Mutating a minibinder against a DUF5615 family PIN-like protein

The target is a DUF5615 family PIN-like protein from Argonema.

Target sequence: MKLLLDECIDRKLAKEFVGYEVKTVSQMGWAGTKNGQLLALAAAEFDIFITVDRNLSFQQNLPEFDIAVIVLQASSNRLADLTPLIPKVLGALPTAINGQAIVIGK

Starting binder sequence: MSLEDKLRIAENAELRRRIVRELEEEKGEILTEEELLEAVRRIFKKHGVSAGLMGSVIRTLVRKLFPGKGAEKRAKIARKVLKAFLKEN

In silico complex, binder last:
Amino acid sequence: MKLLLDECIDRKLAKEFVGYEVKTVSQMGWAGTKNGQLLALAAAEFDIFITVDRNLSFQQNLPEFDIAVIVLQASSNRLADLTPLIPKVLGALPTAINGQAIVIGK
Amino acid sequence: MSLEDKLRIAENAELRRRIVRELEEEKGEILTEEELLEAVRRIFKKHGVSAGLMGSVIRTLVRKLFPGKGAEKRAKIARKVLKAFLKEN
């Protein structure tokens, strides 16, 4: 199972996904790519896209993309605020469904 | 999720399976990235593959057509083919 972290997420968060292959949008050279093209590129190599962009959970075209999305909702995008969500994210990964977003918050 | 969302997901899975079956029937073996790109151009035009499906279809094709390559090499092939197709269209 391969995970892609959105460019707004601190890459140090990747360390919290022990046992998973994790890349960032920046590591892939995809910084600044529009969401539709980004999801198409990600579906070619990844199973899960992890983002802090709450607007993706409302997009009507997510079911058109064969990739699952996890939206992190914390008080800020700082590492210290995102890290506490990771146990819930790890529990949700096995149940993620392509074309759907799962919202993980405190 | 809505009934429409469930139907769209199922329709995409069916189209992906059909494309893979057709490619396997039309060619016994695709050995190169260039041959895969040519097949993708033809098949995506024939079926009108949406932008949302292109990545996952190519990923599935690479897994089926290059089973002897490592996962990292297959991912690199898929990315190169998808980028080449998107640049053309």
């Amino acid at each position: 199972m391969k995970l892609l972290l959105d460019e707004c997420i601190d890459r140090k968060l990747a360390k919290e996904f022990v046992g998973y292959e994790v890349k960032t949008v920046s590591q892939m050279g995809w910084a600044g790519t529009k969401n539709g093209q980004l999801l198409a590129l990600a579906a070619a190599e990844f199973d899960i896209f992890i983002t802090v962009d709450r607007n993706l959970s409302f997009q009507q075209n997510l079911p058109e993309f064969d990739i699952a999305v996890i939206v992190l909702q914390a008080s800020s995008n700082r590492l210290a605020d995102l890290t506490p969500l990771i146990p819930k994210v790890l529990g949700a990964l096995p149940t993620a469904i392509n074309g759907q977003a799962i919202v993980i918050g405190k | 999720m809505s009934l429409e969302d469930k139907l769209r997901i199922a329709e995409n899975a069916e189209l992906r399976r059909r494309i893979v079956r057709e490619l396997e029937e039309e060619k016994g073996e695709i050995l190169t990235e260039e041959e895969l790109l040519e097949a993708v151009r033809r098949i995506f035009k024939k079926h009108g593959v949406s932008a949302g499906l292109m990545g996952s279809v190519i990923r599935t094709l690479v897994r089926k057509l290059f089973p002897g390559k490592g996962a990292e090499k297959r991912a690199k092939i898929a990315r190169k083919v998808l980028k080449a197709f998107l640049k053309e269209n």

All structures here are computer models, so every effect on binding is a prediction, not a measurement.

Round 1. When D5W and L53R are introduced into the starting binder, predicted binding is weakened. The mutations put a large aromatic ring in helix 1 and a positive charge in helix 3. Neither version settles into a reliable position on the target, so there are no contacts to explain the difference. The starting binder remains the current lead.

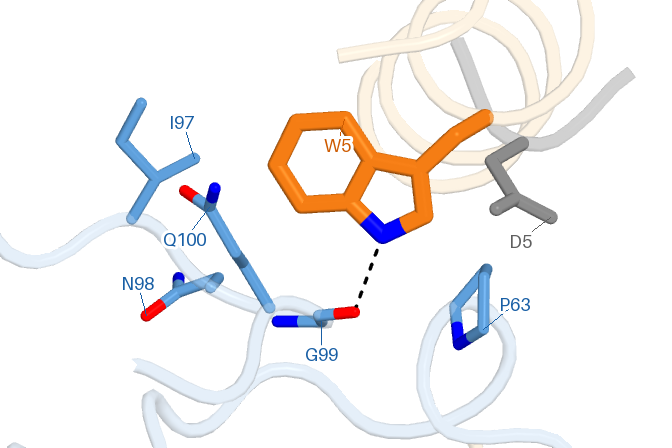
D5W near target P63 and I97 through Q100, with the old side chain in gray, the new one in orange and target residues in blue. The close-ups each come from a single predicted structure, whose polar contacts are dashed; the discussion ignores those that don't recur across predictions.

Round 2. Carrying R74Q and L82M, both in helix 4, the design is predicted to be a much stronger binder than the current lead. It now has a defined position, with M82 lying against target A40, L41 and A44. A flexible, unbranched methionine plausibly suits this nonpolar helical surface. Q74 makes no lasting contact, but an indirect contribution cannot be excluded. Both mutations are kept.

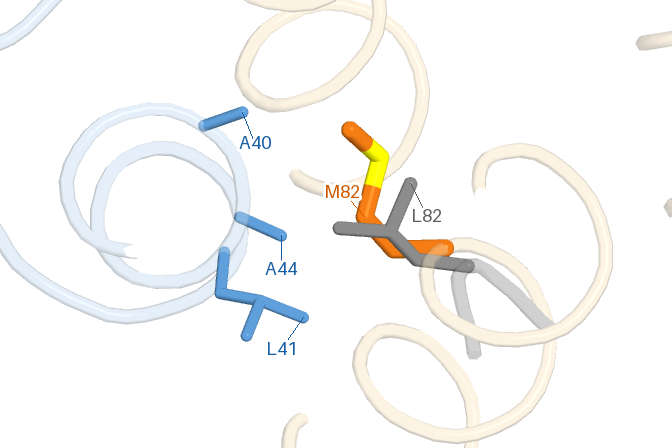
L82M beside target A40, L41 and A44.

Round 3. Computationally, the binder carrying M1Q and D5E binds unfavorably compared with the current lead. At the N-terminus, Q1 rests against target Q100 as methionine does, and adds a hydrogen bond to it. In helix 1, E5 retains the aspartate's contact with target P63. Binder I9, however, loses its hold on that proline, and this nonpolar contact may be worth more than an exposed hydrogen bond. Neither mutation is kept.

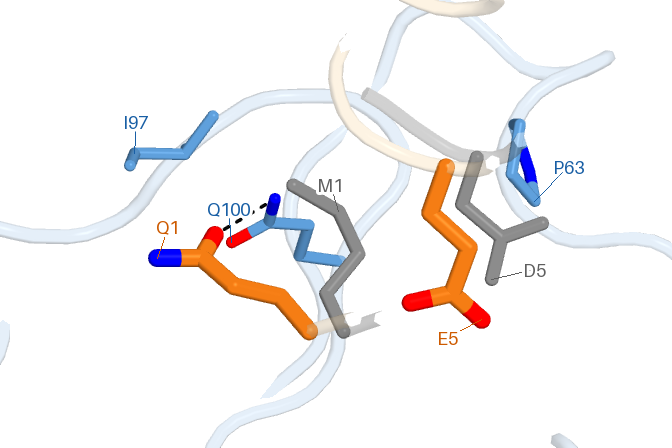
M1Q and D5E with target P63, I97 and Q100.

Round 4. The variant with E4R, D5A and N12Y, all in helix 1, is predicted to bind more strongly. N12 hydrogen-bonds to the backbone of target P63, whereas Y12 lays its ring against target P63 and E64 and hydrogen-bonds to target N61. Position 4 stays out of contact, and A5 lets go of P63. Binder R16 gains contacts with the target's E64 backbone and D66, and binder S50 bonds to E64, although binder S56 loses its bond to D66. Tyrosine, able to cover a loop and bond to it at once, is the likeliest contributor but is not tested alone. All three mutations enter the current lead.

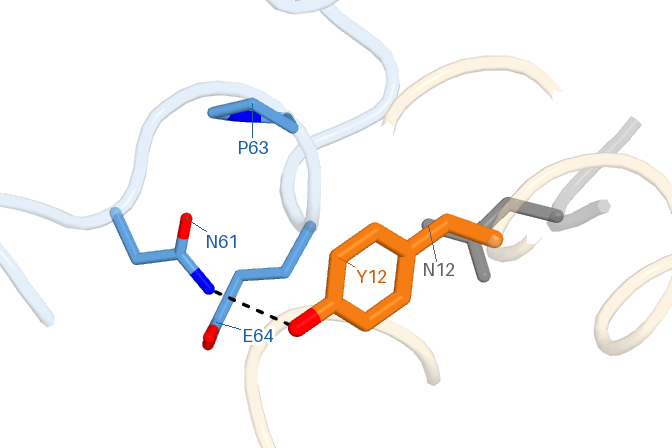
N12Y with target N61, P63 and E64.

Round 5. If the binder takes on Y12H and R79K, its engagement with the target is expected to be severely impaired. The variant cannot be placed with confidence. In the current lead, Y12 holds the target's N61 to E64 loop, while R79 in helix 4 lies across target M28 and W30 and forms a salt bridge with target E45. Histidine is shorter than tyrosine, and lysine lacks arginine's flat guanidinium group, so two separate anchors may be weakened together. The pair is dropped.

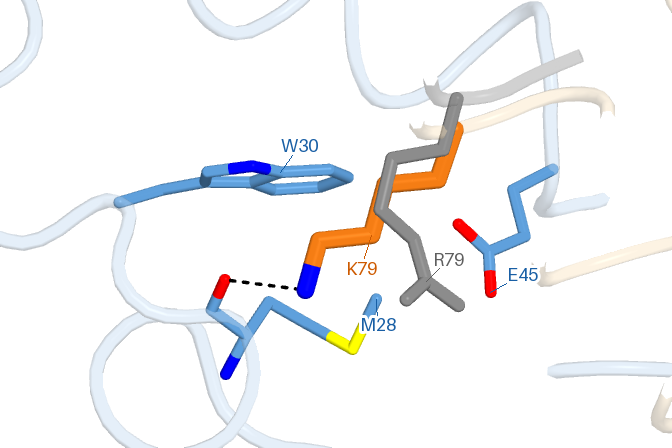
R79K with target M28, W30 and E45.

Round 6. R16M, G52D and M82F are evaluated together, and the result is predicted to be a far looser binder than the current lead. No dependable binding arrangement emerges, and each mutation could be responsible. Methionine cannot reproduce the salt bridge from binder R16 to target D66. G52 in helix 3 grazes target A40, E64 and F65, so aspartate would add bulk and negative charge beside an acid. A rigid phenylalanine may fit target A40, L41 and A44 less well than M82. None is kept.

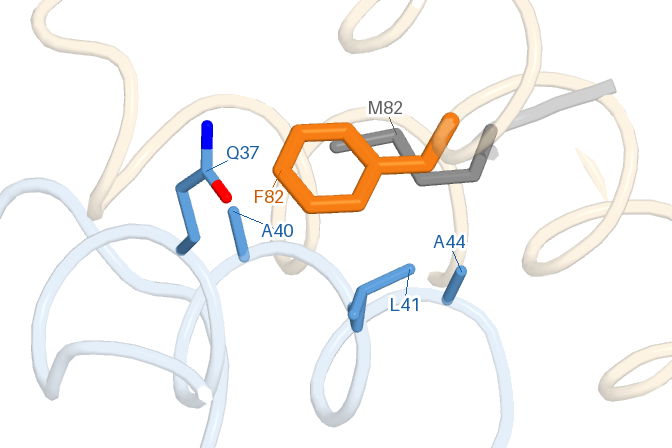
M82F near target Q37, A40, L41 and A44, with the variant overlaid on the earlier design's pose.

Round 7. When E14Q and K83E are introduced into the current lead, modeled binding improves. Position 14 in helix 1 has no persistent contact either way. In helix 4, K83 only brushes target L41, while E83 sits against it and hydrogen-bonds to target W30, presumably accepting from the indole NH as lysine cannot. Binder S56 regains its bond to target D66. Binder A75 now leans on target E45, while R79 stops leaning on it but keeps the salt bridge. E83 is the more direct explanation, though not an isolated one, and both mutations are carried forward.

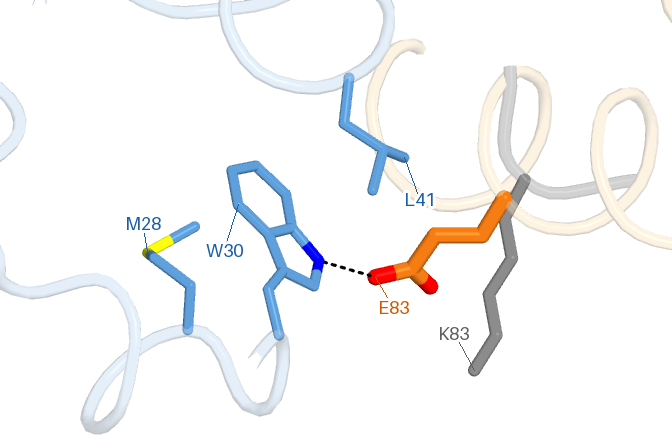
K83E with target M28, W30 and L41.

Round 8. Carrying Y12H, R79K and K87A, the design is expected to be a much weaker binder than the current lead. H12 hydrogen-bonds to target D66 and to the backbone of target P63 and E64, but gives up tyrosine's bond to N61 and its cover over P63. Binder R16 and S50 lose their bonds to E64, and R16 no longer rests on D66. K79 stays against target M28, W30 and E45 and bonds to the M28 backbone, but without the salt bridge. Position 87 in helix 4 stays clear of the target. The new hydrogen bonds apparently fail to repay these losses, and the mutations are discarded.

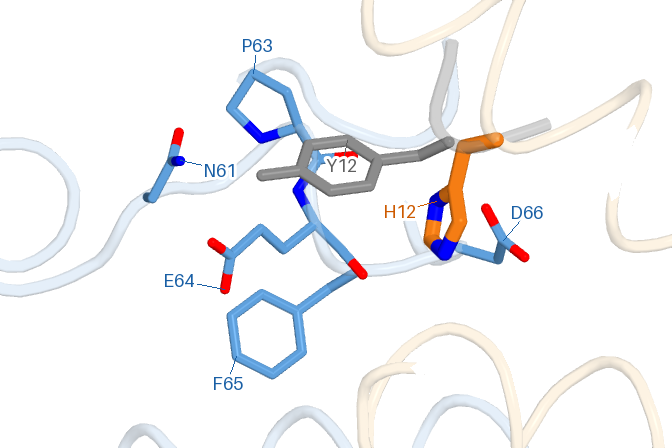
Y12H with target N61 and P63 through D66.

Round 9. In the models, the binder carrying Y12V and S50K compares very unfavorably with the current lead. Valine still touches target E64 but no longer reaches N61 or P63. K50, in the loop before helix 3, replaces serine's hydrogen bond to E64 with a salt bridge, and binder R8 also pairs with that glutamate. Meanwhile binder L53 loses contact with E64, and binder R16 loses its E64 backbone bond and its snug fit against target D66. Extra charge pairing seems a poor substitute for close fit here. The current lead stands.

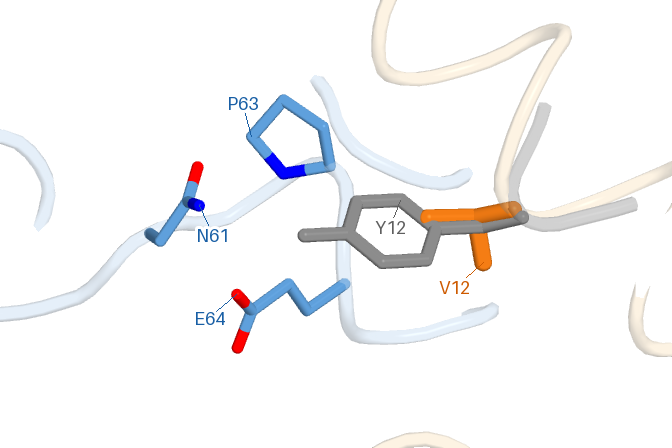
Y12V with target N61, P63 and E64.

Round 10. The R16K and E83L variant is predicted to bind far less strongly. K16 preserves the salt bridge to target D66 but loses arginine's close fit against it and the bond to the target's E64 backbone. L83 still meets target L41 but cannot hydrogen-bond to W30. Binder L53 trades its nonpolar contact with E64 for a backbone hydrogen bond, and binder R79 settles against target E45. Each replacement does only part of the old residue's job, which may explain the drop. Neither is kept.

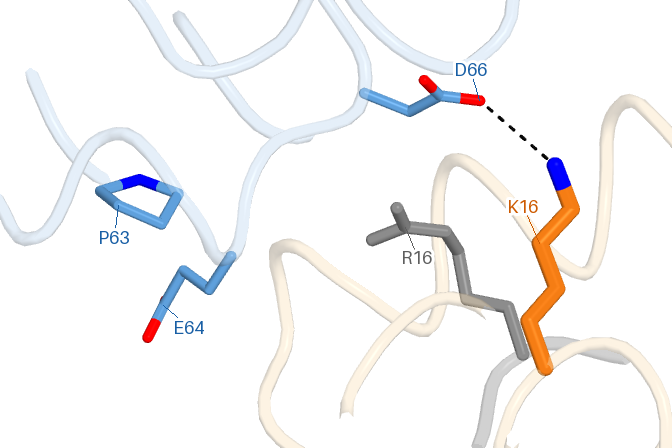
R16K with target P63, E64 and D66.

Round 11. If the current lead, which now includes Q14 and E83, takes on just Y12H and R79K, its modeled engagement is greatly impaired. H12 touches target E64 and bonds to D66, leaving N61 and P63 behind, and binder R16 and S50 again lose their bonds to E64. K79 bonds to the backbone of target M28 and lies against M28 and W30, but does not pair with E45. The large loss in round 8 therefore does not require K87A. The pair is dropped again.

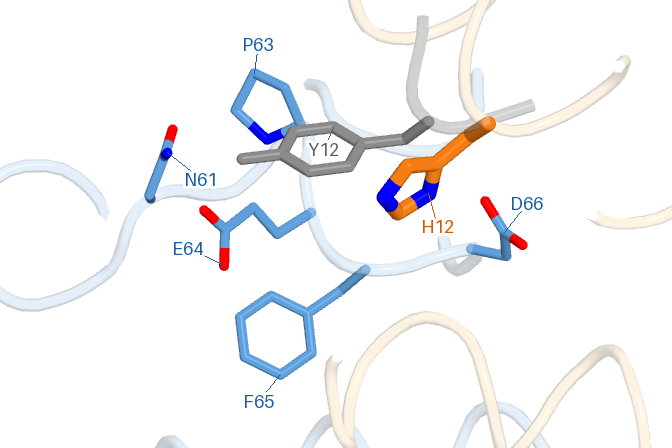
Y12H beside target N61, P63, E64, F65 and D66.

Round 12. With Y12H, I43L and R79K under evaluation, the outcome is a much looser predicted binder than the current lead. Position 43 in helix 2 does not engage the target with either side chain. H12 bonds to the backbone of target P63 and touches E64, but the N61 bond is missing, as are the bonds from binder R16 and S50 to E64. K79 again has a bond to the target's M28 backbone and no salt bridge to E45. I43L offers no evident rescue, and nothing is kept.

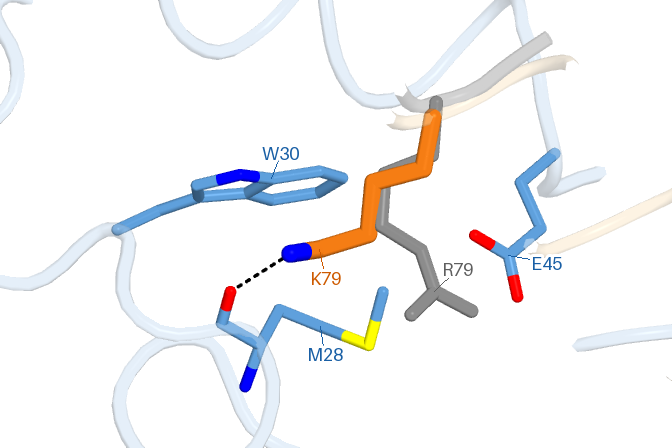
R79K beside target M28, W30 and E45.

Round 13. When Y12H and G48S are introduced into the current lead, computed binding weakens. Position 48, in the loop before helix 3, makes no lasting contact. H12 bonds to target D66 and the E64 backbone instead of N61. Binder A5, R8 and G52 pick up contacts with target P63, E64 and D66, respectively, but binder I9 leaves P63 and G99, and R16 loses its E64 backbone bond. Histidine thus seems to disturb how helix 1 sits. The drop is smaller than in the variants that also carry R79K, suggesting that lysine has its own cost, although G48S clouds the comparison. Both mutations are discarded.

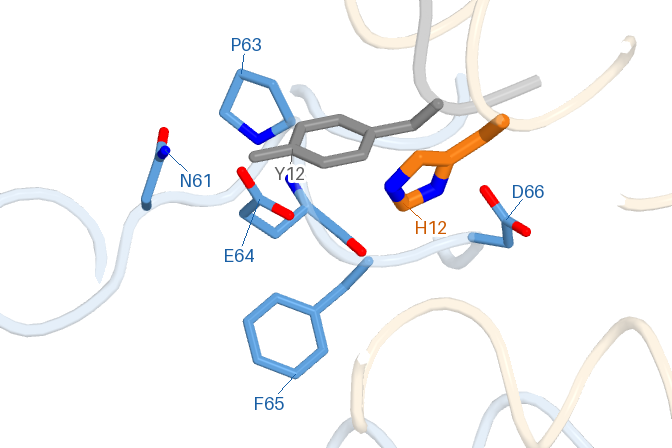
Y12H alongside target N61 and P63 through D66.

Round 14. Carrying A51P, G55Q and S56A in helix 3, the design is predicted to be a far weaker binder than the current lead. It has no trustworthy placement on the target. A51 skims target A40, and G55 skims target A40, A43 and A44, where a glutamine may not fit. Proline could distort the start of the helix, and alanine lacks the hydroxyl with which S56 bonds to target D66. These effects cannot be separated, and none of the mutations is kept.

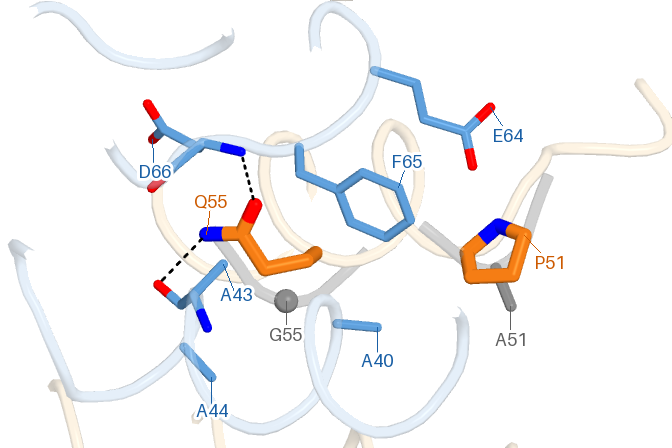
G55Q and A51P with target A40, A43, A44 and E64 through D66.

Round 15. Computationally, the I43L and A51I variant fares worse than the current lead. Position 43 again stays off the interface. I51 reaches target Q37, where alanine only grazes A40, but binder R16 and L53 lose contacts with target E64, and binder S56 loses its bond to target D66. The branched side chain may nudge helix 3 away from that acidic loop. The current lead is unchanged.

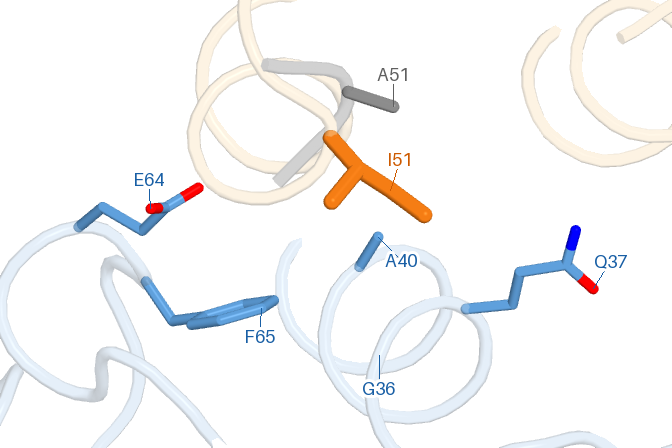
A51I with target G36, Q37, A40, E64 and F65.

Round 16. The M1Q and F85Y variant is expected to bind less strongly. M1 lies against target I97 and Q100, whereas Q1 here finds no stable partner. Position 85 in helix 4 is out of contact with either ring. Binder I9 gains contact with target Q100 and binder R79 rests on target E45, but the bond from binder S56 to target D66 disappears. Together with round 3, this hints that methionine suits the N-terminus better than glutamine, though M1Q is never tested alone. Neither mutation is kept.

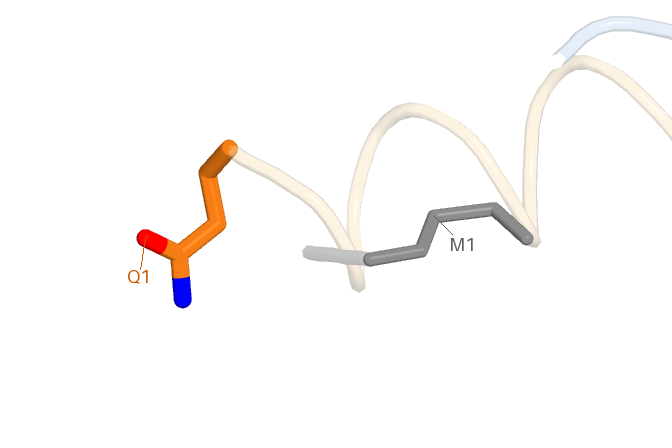
M1Q, with the old binder overlaid on the new pose and no target residue near enough to draw.

Round 17. If the binder takes on G55W, R59Y and E83G, its engagement is predicted to be sharply impaired. The models give it no convincing position. In the current lead, R59 in helix 3 rests on target A44 and E45, bonds to the E45 and F46 backbone, and forms a salt bridge with D47. Tyrosine cannot supply that charge or that network. Tryptophan probably crowds the target alanines facing G55, and glycine removes the contacts of E83 with target W30 and L41. All three are discarded.

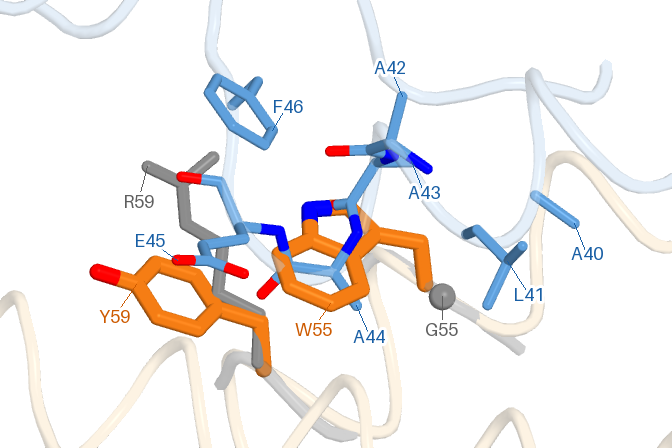
R59Y and G55W near target A40 through F46, with the variant overlaid on the earlier design's pose.

Round 18. Y12G, L53M and R59K are evaluated together, and the binder is expected to be far looser than the current lead. Again its position on the target is uncertain. Glycine removes the ring that covers target P63 and E64, and methionine reshapes the contact of L53 with E64. Lysine retains the charge of R59 but may not reach target D47 and the neighboring backbone at once. Losing Y12 could be enough, so little can be concluded about the other two. None is kept.

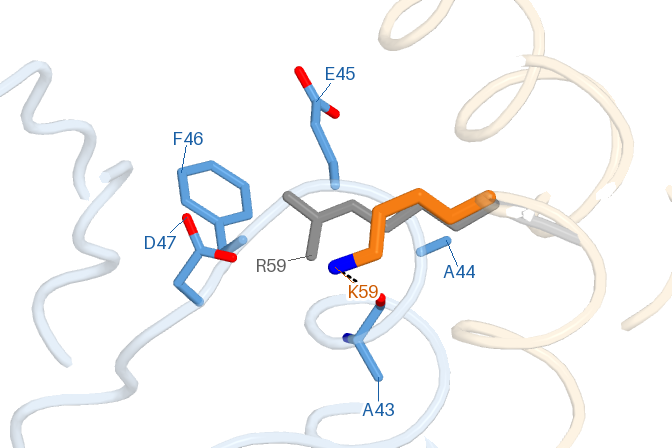
R59K with target A43 through D47.

The best design comes from round 7 and carries E4R, D5A, N12Y, E14Q, R74Q, L82M and K83E. It has a confidently modeled interface and is predicted to bind far better than the starting binder.

Final binder sequence: MSLRAKLRIAEYAQLRRRIVRELEEEKGEILTEEELLEAVRRIFKKHGVSAGLMGSVIRTLVRKLFPGKGAEKQAKIARKVMEAFLKEN

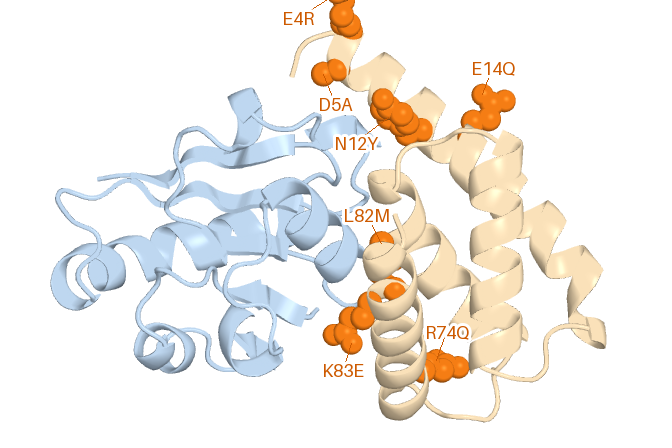
The whole final complex, with the target in pale blue, the binder in pale orange and the side chains that differ from the start as orange spheres.

The predictions favor a binder that grips the target's N61 to D66 loop with helices 1 and 3. Tyrosine is preferred at binder position 12, where it covers target P63 and E64 and bonds to N61. Arginine at 16 joins target D66 to the E64 backbone. Binder S50 and S56 offer small hydroxyl side chains to these acids, and L53 lies against E64. Binder R8 and I9 flank target P63, and M1 adds a nonpolar contact at target I97 and Q100.

Around the target's A40 to A44 helix, the models favor a flexible nonpolar methionine at binder position 82, with binder L86 against target L41 and a hydrogen-bond acceptor, E83, facing target W30. Arginines suit binder positions 59 and 79. R59 binds target D47 and the adjacent backbone, and R79 combines a salt bridge to target E45 with cover over M28 and W30.

The predictions argue against shrinking Y12, exchanging R16, R59 or R79 for lysine, and enlarging A51, G52 or G55, which lie close to the target surface. They also give no reason to trade a well-fitted side chain for an extra hydrogen bond or salt bridge. Because every round combines mutations, these preferences are inferences, and the best supported is the one for tyrosine at position 12.